The target is ketohydroxyglutarate aldolase from Cyanobacteriota: MSKVNLSISVDENHMNKILEVADNLHSAGMNVQQVLDKLGILTGSCDLDKVETLSRVEGVSHVELSREYQLEPPESDIQ

The starting binder is an antibody Fv: VH: QITLKESGPTLVKPTQTLTLTCTFSGFSVNTSGDRNSWIRQPPGKALEWLALILAGGLKTNNPSLKSRLTVTKDTSKNQVVLTMTNMDPVDTATYYCARYEGGIGFDYWGQGTLVTVSS VL: DIQMTQSPSSLSTSVGDRVTITCRASQGIIDDLAWYQQKPGKAPKLLIYEASTLASGVASRFSGSGSGTDFTFTISSLQPEDVATYFCQQGFNTSYTFGQGTKLEIK

The site on the target combines helical residues (Leu19, Glu20, Ala22, Asp23, His26, Asp37, Lys38 and Leu39) with a strand running from Val32 to Leu36. Antibody residues are marked VH or VL and numbered sequentially along each chain. Every structure and every effect on binding described here comes from computation rather than experiment. Each mutant is built on the running best and compared with it. At first that is the starting design, which the model cannot place reliably on the target.

The first mutant, VH G33F with VL I30W, seems to hurt predicted binding. It puts large aromatic side chains into CDR-H1 and CDR-L1, one of them in place of a flexible glycine. Neither parent nor mutant has a dependable pose, so the loss cannot be traced to a contact.

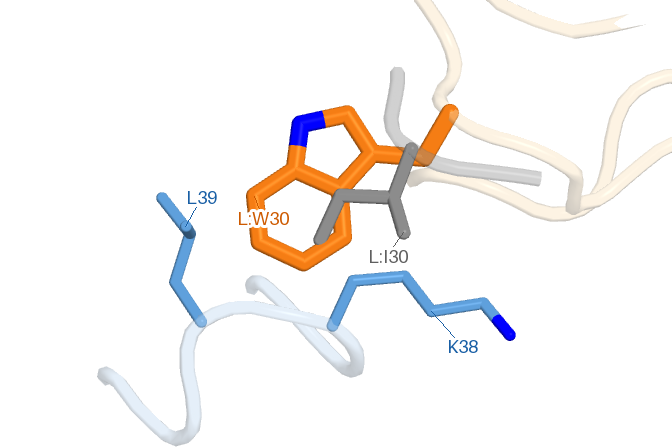
VL I30W near target Lys38 and Leu39, with the old side chain in gray, the new one in orange and target residues in blue. These views use one predicted model apiece and draw its polar contacts as dashes; the text follows the consensus of the predictions, so the two can differ.

Per the model, binding after VH G56D moves neither up nor down. The mutation gives a CDR-H2 glycine a short, negatively charged side chain, but the antibody's placement stays uncertain, and the glycine is kept.

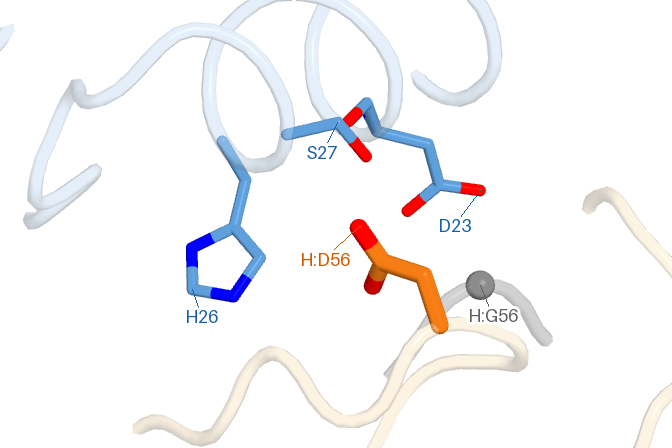
VH G56D with target Asp23, His26 and Ser27.

With VL F92I/N93L, affinity for the target is expected to decrease. CDR-L3 trades an aromatic ring and a polar amide for branched aliphatic side chains. Either change could be responsible, and there is no trustworthy pose to help decide.

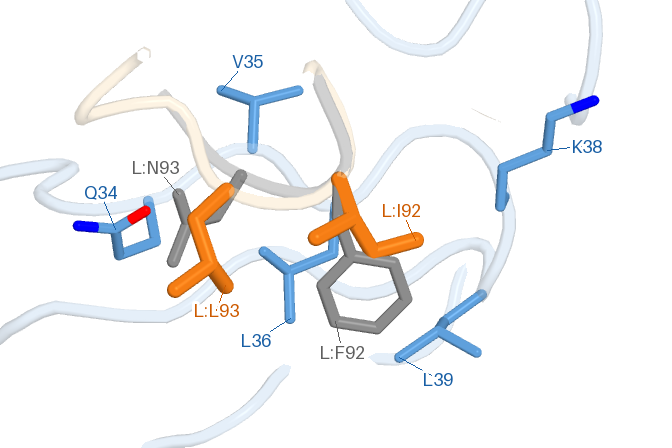
VL F92I/N93L with target Gln34, Val35, Leu36, Lys38 and Leu39.

VL I30W on its own appears to weaken modelled binding. Tryptophan in this CDR-L1 position is therefore unfavorable even without VH G33F. Its bulky ring may fit less well than isoleucine, though the structure is too uncertain to show this.

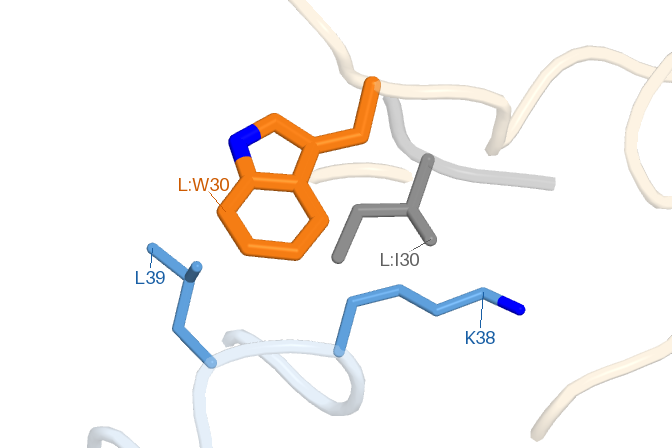
VL I30W, as a single mutation, with target Lys38 and Leu39.

After VH G56N, computed binding stays level with the running best. Asparagine is close to aspartate in size but uncharged, so in this poorly placed antibody neither a small polar side chain nor a negative charge seems to matter here. The mutation is not kept.

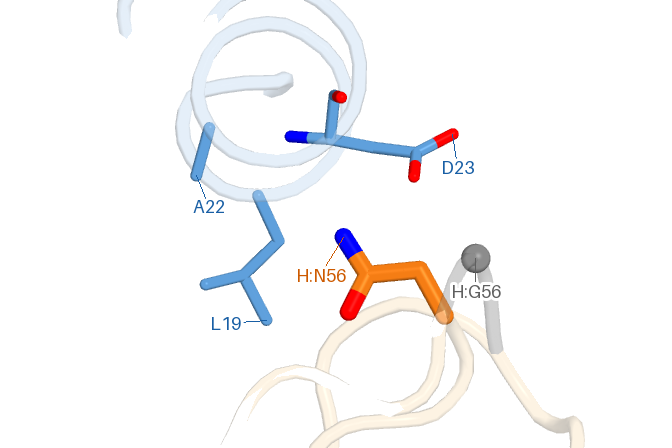
VH G56N with target Leu19, Ala22 and Asp23.

Given VH R35H/L54N, predicted affinity falls. CDR-H1 loses a long, positively charged side chain, while CDR-H2 swaps a hydrophobic one for an amide. With no reliable contacts before or after, the cause remains open.

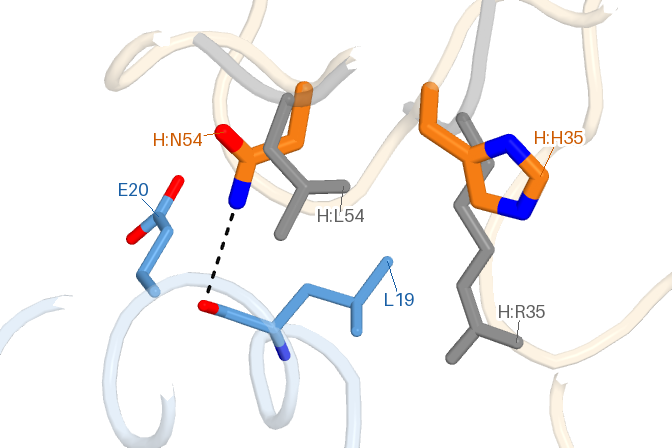
VH R35H/L54N with target Leu19 and Glu20, the old binder laid onto the new pose.

VL D32Q looks harmful to predicted binding. It removes a negative charge from CDR-L1 and lengthens the side chain. The pose is again unresolved, so the contacts offer no explanation.

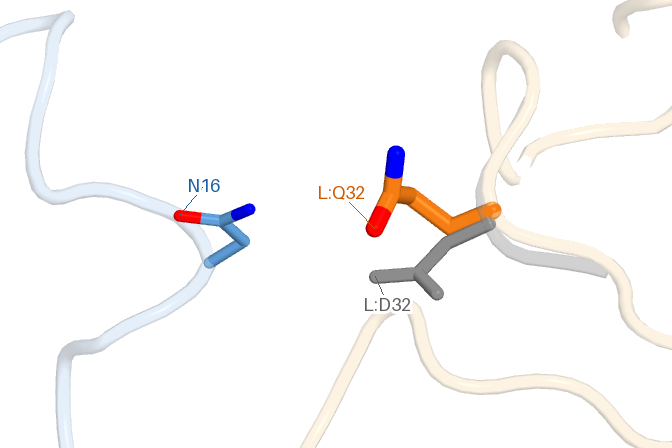
VL D32Q with target Asn16, the old binder superimposed on the new pose.

According to the model, VH R35L shifts binding in neither direction. Replacing the charged CDR-H1 arginine with hydrophobic leucine is a substantial chemical change, yet it leaves the antibody without a settled position. The starting design remains the running best.

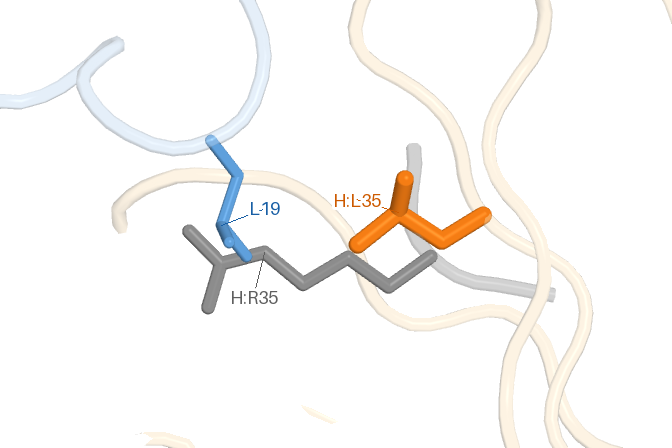
VH R35L with target Leu19, the old binder laid onto the new pose.

With VH L58A, affinity is predicted to increase. The complex now has a credible pose, in which VH Ala58 in CDR-H2 rests against target Asp23 and His26 and hydrogen bonds to Asp23 through its backbone. A plausible reading is that the small methyl group lets the loop settle against the helix more easily than leucine does. This mutant becomes the running best.

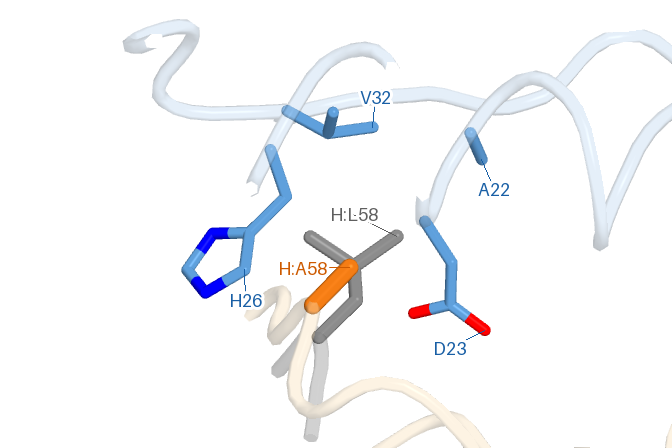
VH L58A with target Ala22, Asp23, His26 and Val32.

VH D34V seems to help modelled binding and is carried forward. Both aspartate and valine at this CDR-H1 position only graze target Leu19, so direct contacts explain little, although a nonpolar neighbor may suit that leucine better than a charge. Elsewhere, VL Thr94 exchanges its hydrogen bond to target Gln34 for packing against it and stops packing against target Val35.

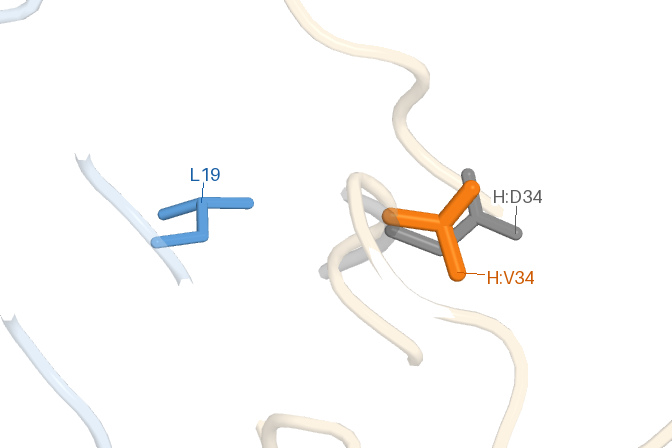
VH D34V with target Leu19.

Relative to the running best, computed binding moves downward after VH A55S/A58L. VH Ser55, like the alanine before it, hardly reaches target Asp23. The restored VH Leu58 keeps the contacts of Ala58 and adds target Ala22 and Val32, and VL Thr94 gains hydrogen bonds to the strand. However, VH Gly57 loses its backbone hydrogen bond to target Asp23, and VH Thr60 no longer leans on target Gln33. Taken with the result for VH L58A, this suggests that leucine makes its extra contacts at its neighbors' expense. Neither mutation is kept.

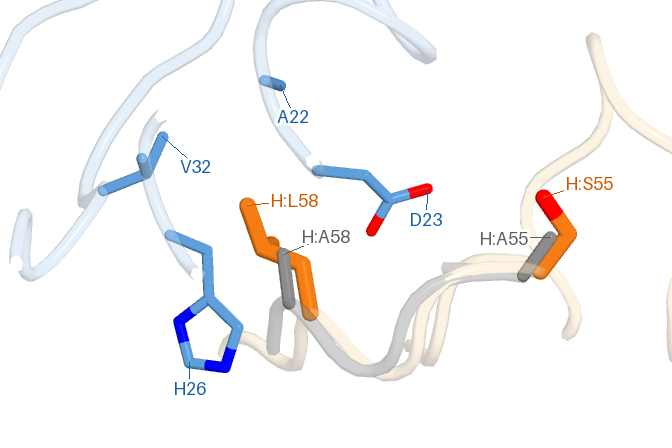
VH A55S/A58L with target Ala22, Asp23, His26 and Val32.

In the case of VL D31S/D32Y, expected affinity drops sharply. In the running best, VL Asp31 forms a salt bridge with target Lys38, and VL Asp32 lies against the same lysine. The mutant removes both CDR-L1 acids and can no longer be placed with confidence. Negative charge around the lysine probably helps anchor the antibody, though the bulk of tyrosine could also contribute to the loss.

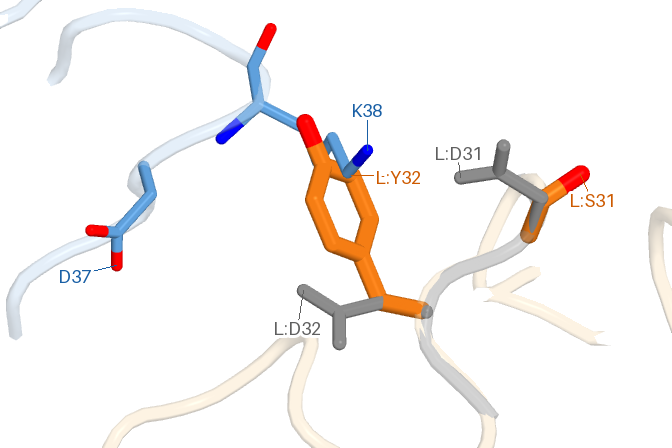
VL D31S/D32Y with target Asp37 and Lys38, the mutant laid onto the earlier design's pose.

VH A55T appears to impair predicted binding. Alanine and threonine both make only glancing contact with target Asp23, so the contacts do not account for the result. One possibility is that a side chain branching close to the backbone fits this part of CDR-H2 poorly.

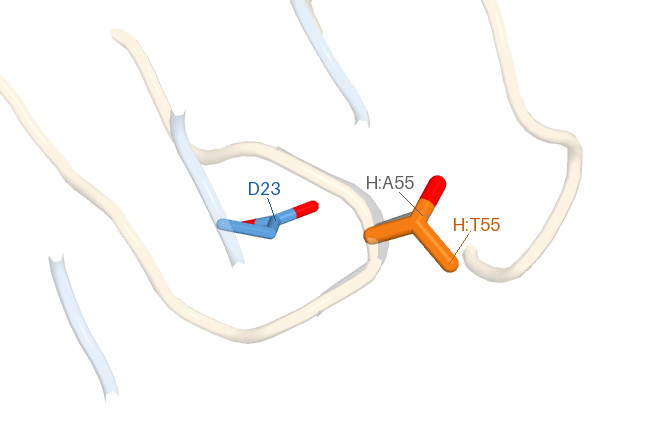
VH A55T with target Asp23, the old binder superimposed on the new pose.

Per the model, binding moves upward after VH A55S/T60I. VH Thr60 hydrogen bonds to the backbone of target Val32 and sits against Gln33, whereas isoleucine gives up that bond and packs against both residues. VH Ser55 stays at the fringe of target Asp23. Hydrogen bonds from VH Ser32 to target Glu20 and from VL Ser95 to target Gln34 also disappear. Broader nonpolar contact between CDR-H2 and the strand may outweigh these losses, but no mutant tests the isoleucine alone. Both mutations join the running best.

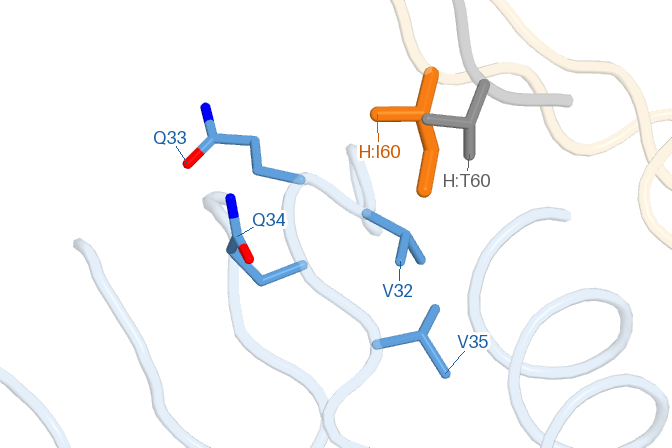
VH T60I with target Val32, Gln33, Gln34 and Val35.

With VH R35I, affinity is expected to decline. VH Arg35 both lies against target Leu19 and forms a salt bridge with target Asp37, and isoleucine preserves only the packing. VL Asp32 also ends up near the like charge of target Asp37. A regained hydrogen bond from VH Ser32 to target Glu20 and new packing of VL Asn93 against target Leu36 evidently do not compensate. Since VH R35L makes no difference in the starting design, the salt bridge may count only once the antibody is well seated.

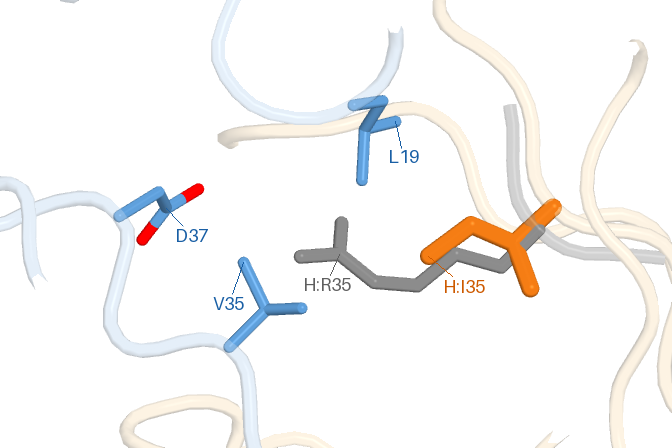
VH R35I with target Leu19, Val35 and Asp37.

VH S32F/I60S seems to hurt computed binding badly. In CDR-H1, VH Phe32 packs against target Leu19 and Glu20, where serine merely brushes Glu20. VH Ser60, by contrast, loses target Val32 and scarcely reaches Gln33, while VL Thr94 and Ser95 pick up contacts along the strand. Losing the isoleucine's packing is a reasonable explanation, but the phenylalanine may carry its own cost.

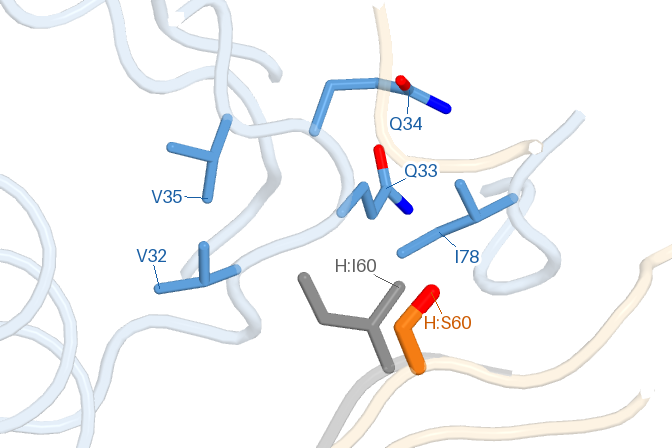
VH I60S with target Val32, Gln33, Gln34, Val35 and Ile78.

After VH I60P with VL I30L, modelled binding moves steeply downward. VH Pro60 retains contact with target Gln33 but not Val32, and VH Ala58 stops packing against target Asp23. VL Leu30 meets target Lys38 just as isoleucine does. Proline restricts the backbone and may distort CDR-H2, although the effects of the two mutations cannot be separated.

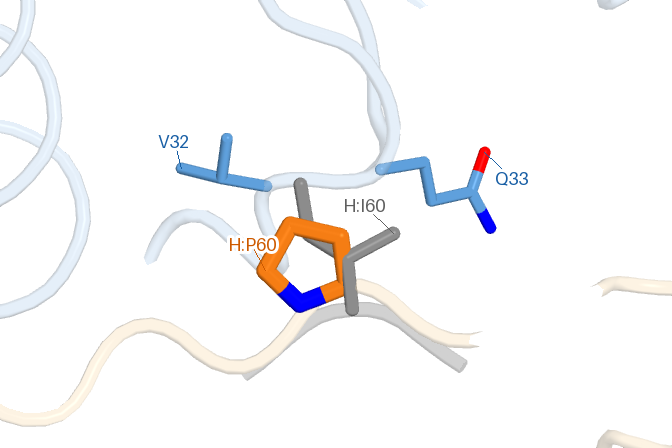
VH I60P with target Val32 and Gln33, the old binder laid onto the new pose.

Given VH G57D/K59E, predicted affinity stays put. The backbone hydrogen bond from VH Gly57 to target Asp23 gives way to faint contact between the new aspartate and target Asp23 and His26. VH position 59 only skims target Val32, whether as lysine or glutamate. The contacts do not explain why the lost bond and added negative charge are tolerated, and the running best is unchanged.

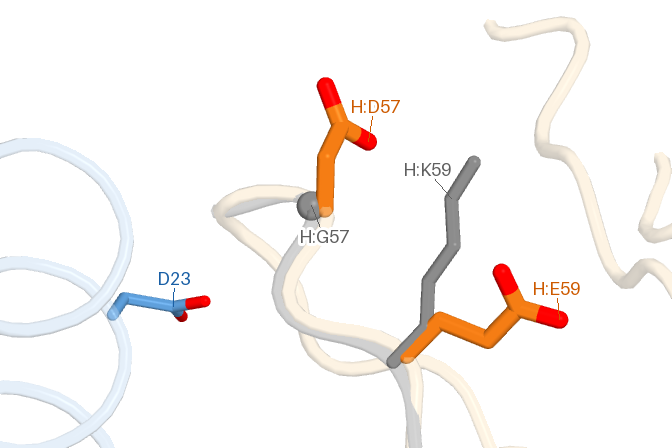
VH G57D/K59E with target Asp23.

The best design overall carries VH D34V/A55S/L58A/T60I with an unaltered VL. It ranks far above the starting design in predicted binding, and its interface is modelled with confidence.

Its sequence is: VH: QITLKESGPTLVKPTQTLTLTCTFSGFSVNTSGVRNSWIRQPPGKALEWLALILSGGAKINNPSLKSRLTVTKDTSKNQVVLTMTNMDPVDTATYYCARYEGGIGFDYWGQGTLVTVSS VL: DIQMTQSPSSLSTSVGDRVTITCRASQGIIDDLAWYQQKPGKAPKLLIYEASTLASGVASRFSGSGSGTDFTFTISSLQPEDVATYFCQQGFNTSYTFGQGTKLEIK

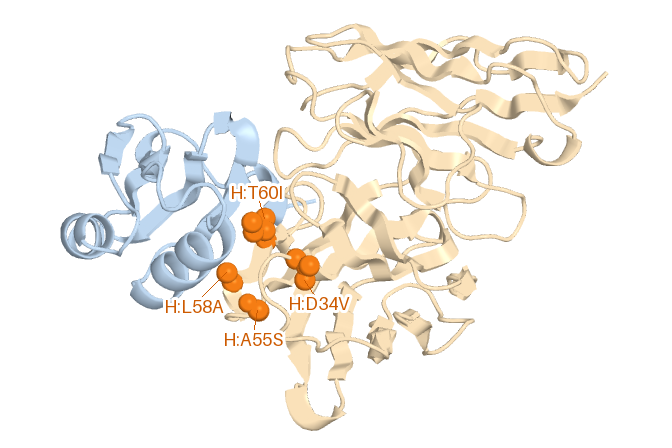
The whole final complex, with the target in pale blue, the binder in pale orange and the side chains that differ from the start as orange spheres.

Against this target, the predictions favor a CDR-H2 that lies close along both helix and strand. The backbones of VH Gly56, Gly57 and Ala58 hydrogen bond to target Asp23, while hydrophobic VH Leu54 covers target Leu19 and Asp23. VH position 58 does better with small alanine than with leucine, and the best design places a nonpolar isoleucine at VH position 60 against target Val32 and Gln33. In CDR-H1, valine is preferred to aspartate at VH position 34, and a long, positive arginine at VH position 35 reaches target Asp37.

On the VL side, the predictions favor surrounding target Lys38 with acids and nonpolar groups. VL Asp31 and Glu50 supply salt bridges, and VL Ile30, Asp32 and Phe92 pack around the lysine, the phenylalanine also meeting target Leu39. Polar VL Thr94 hydrogen bonds to the strand at target Gln34 and Val35.

Single mutants argue against tryptophan at VL 30, glutamine at VL 32, isoleucine at VH 35 and threonine at VH 55. The largest predicted losses come from double mutants that remove both CDR-L1 acids or include serine or proline at VH 60. Extra contacts from a larger side chain do not ensure better predicted binding, so each mutation is best judged by what happens across the whole interface.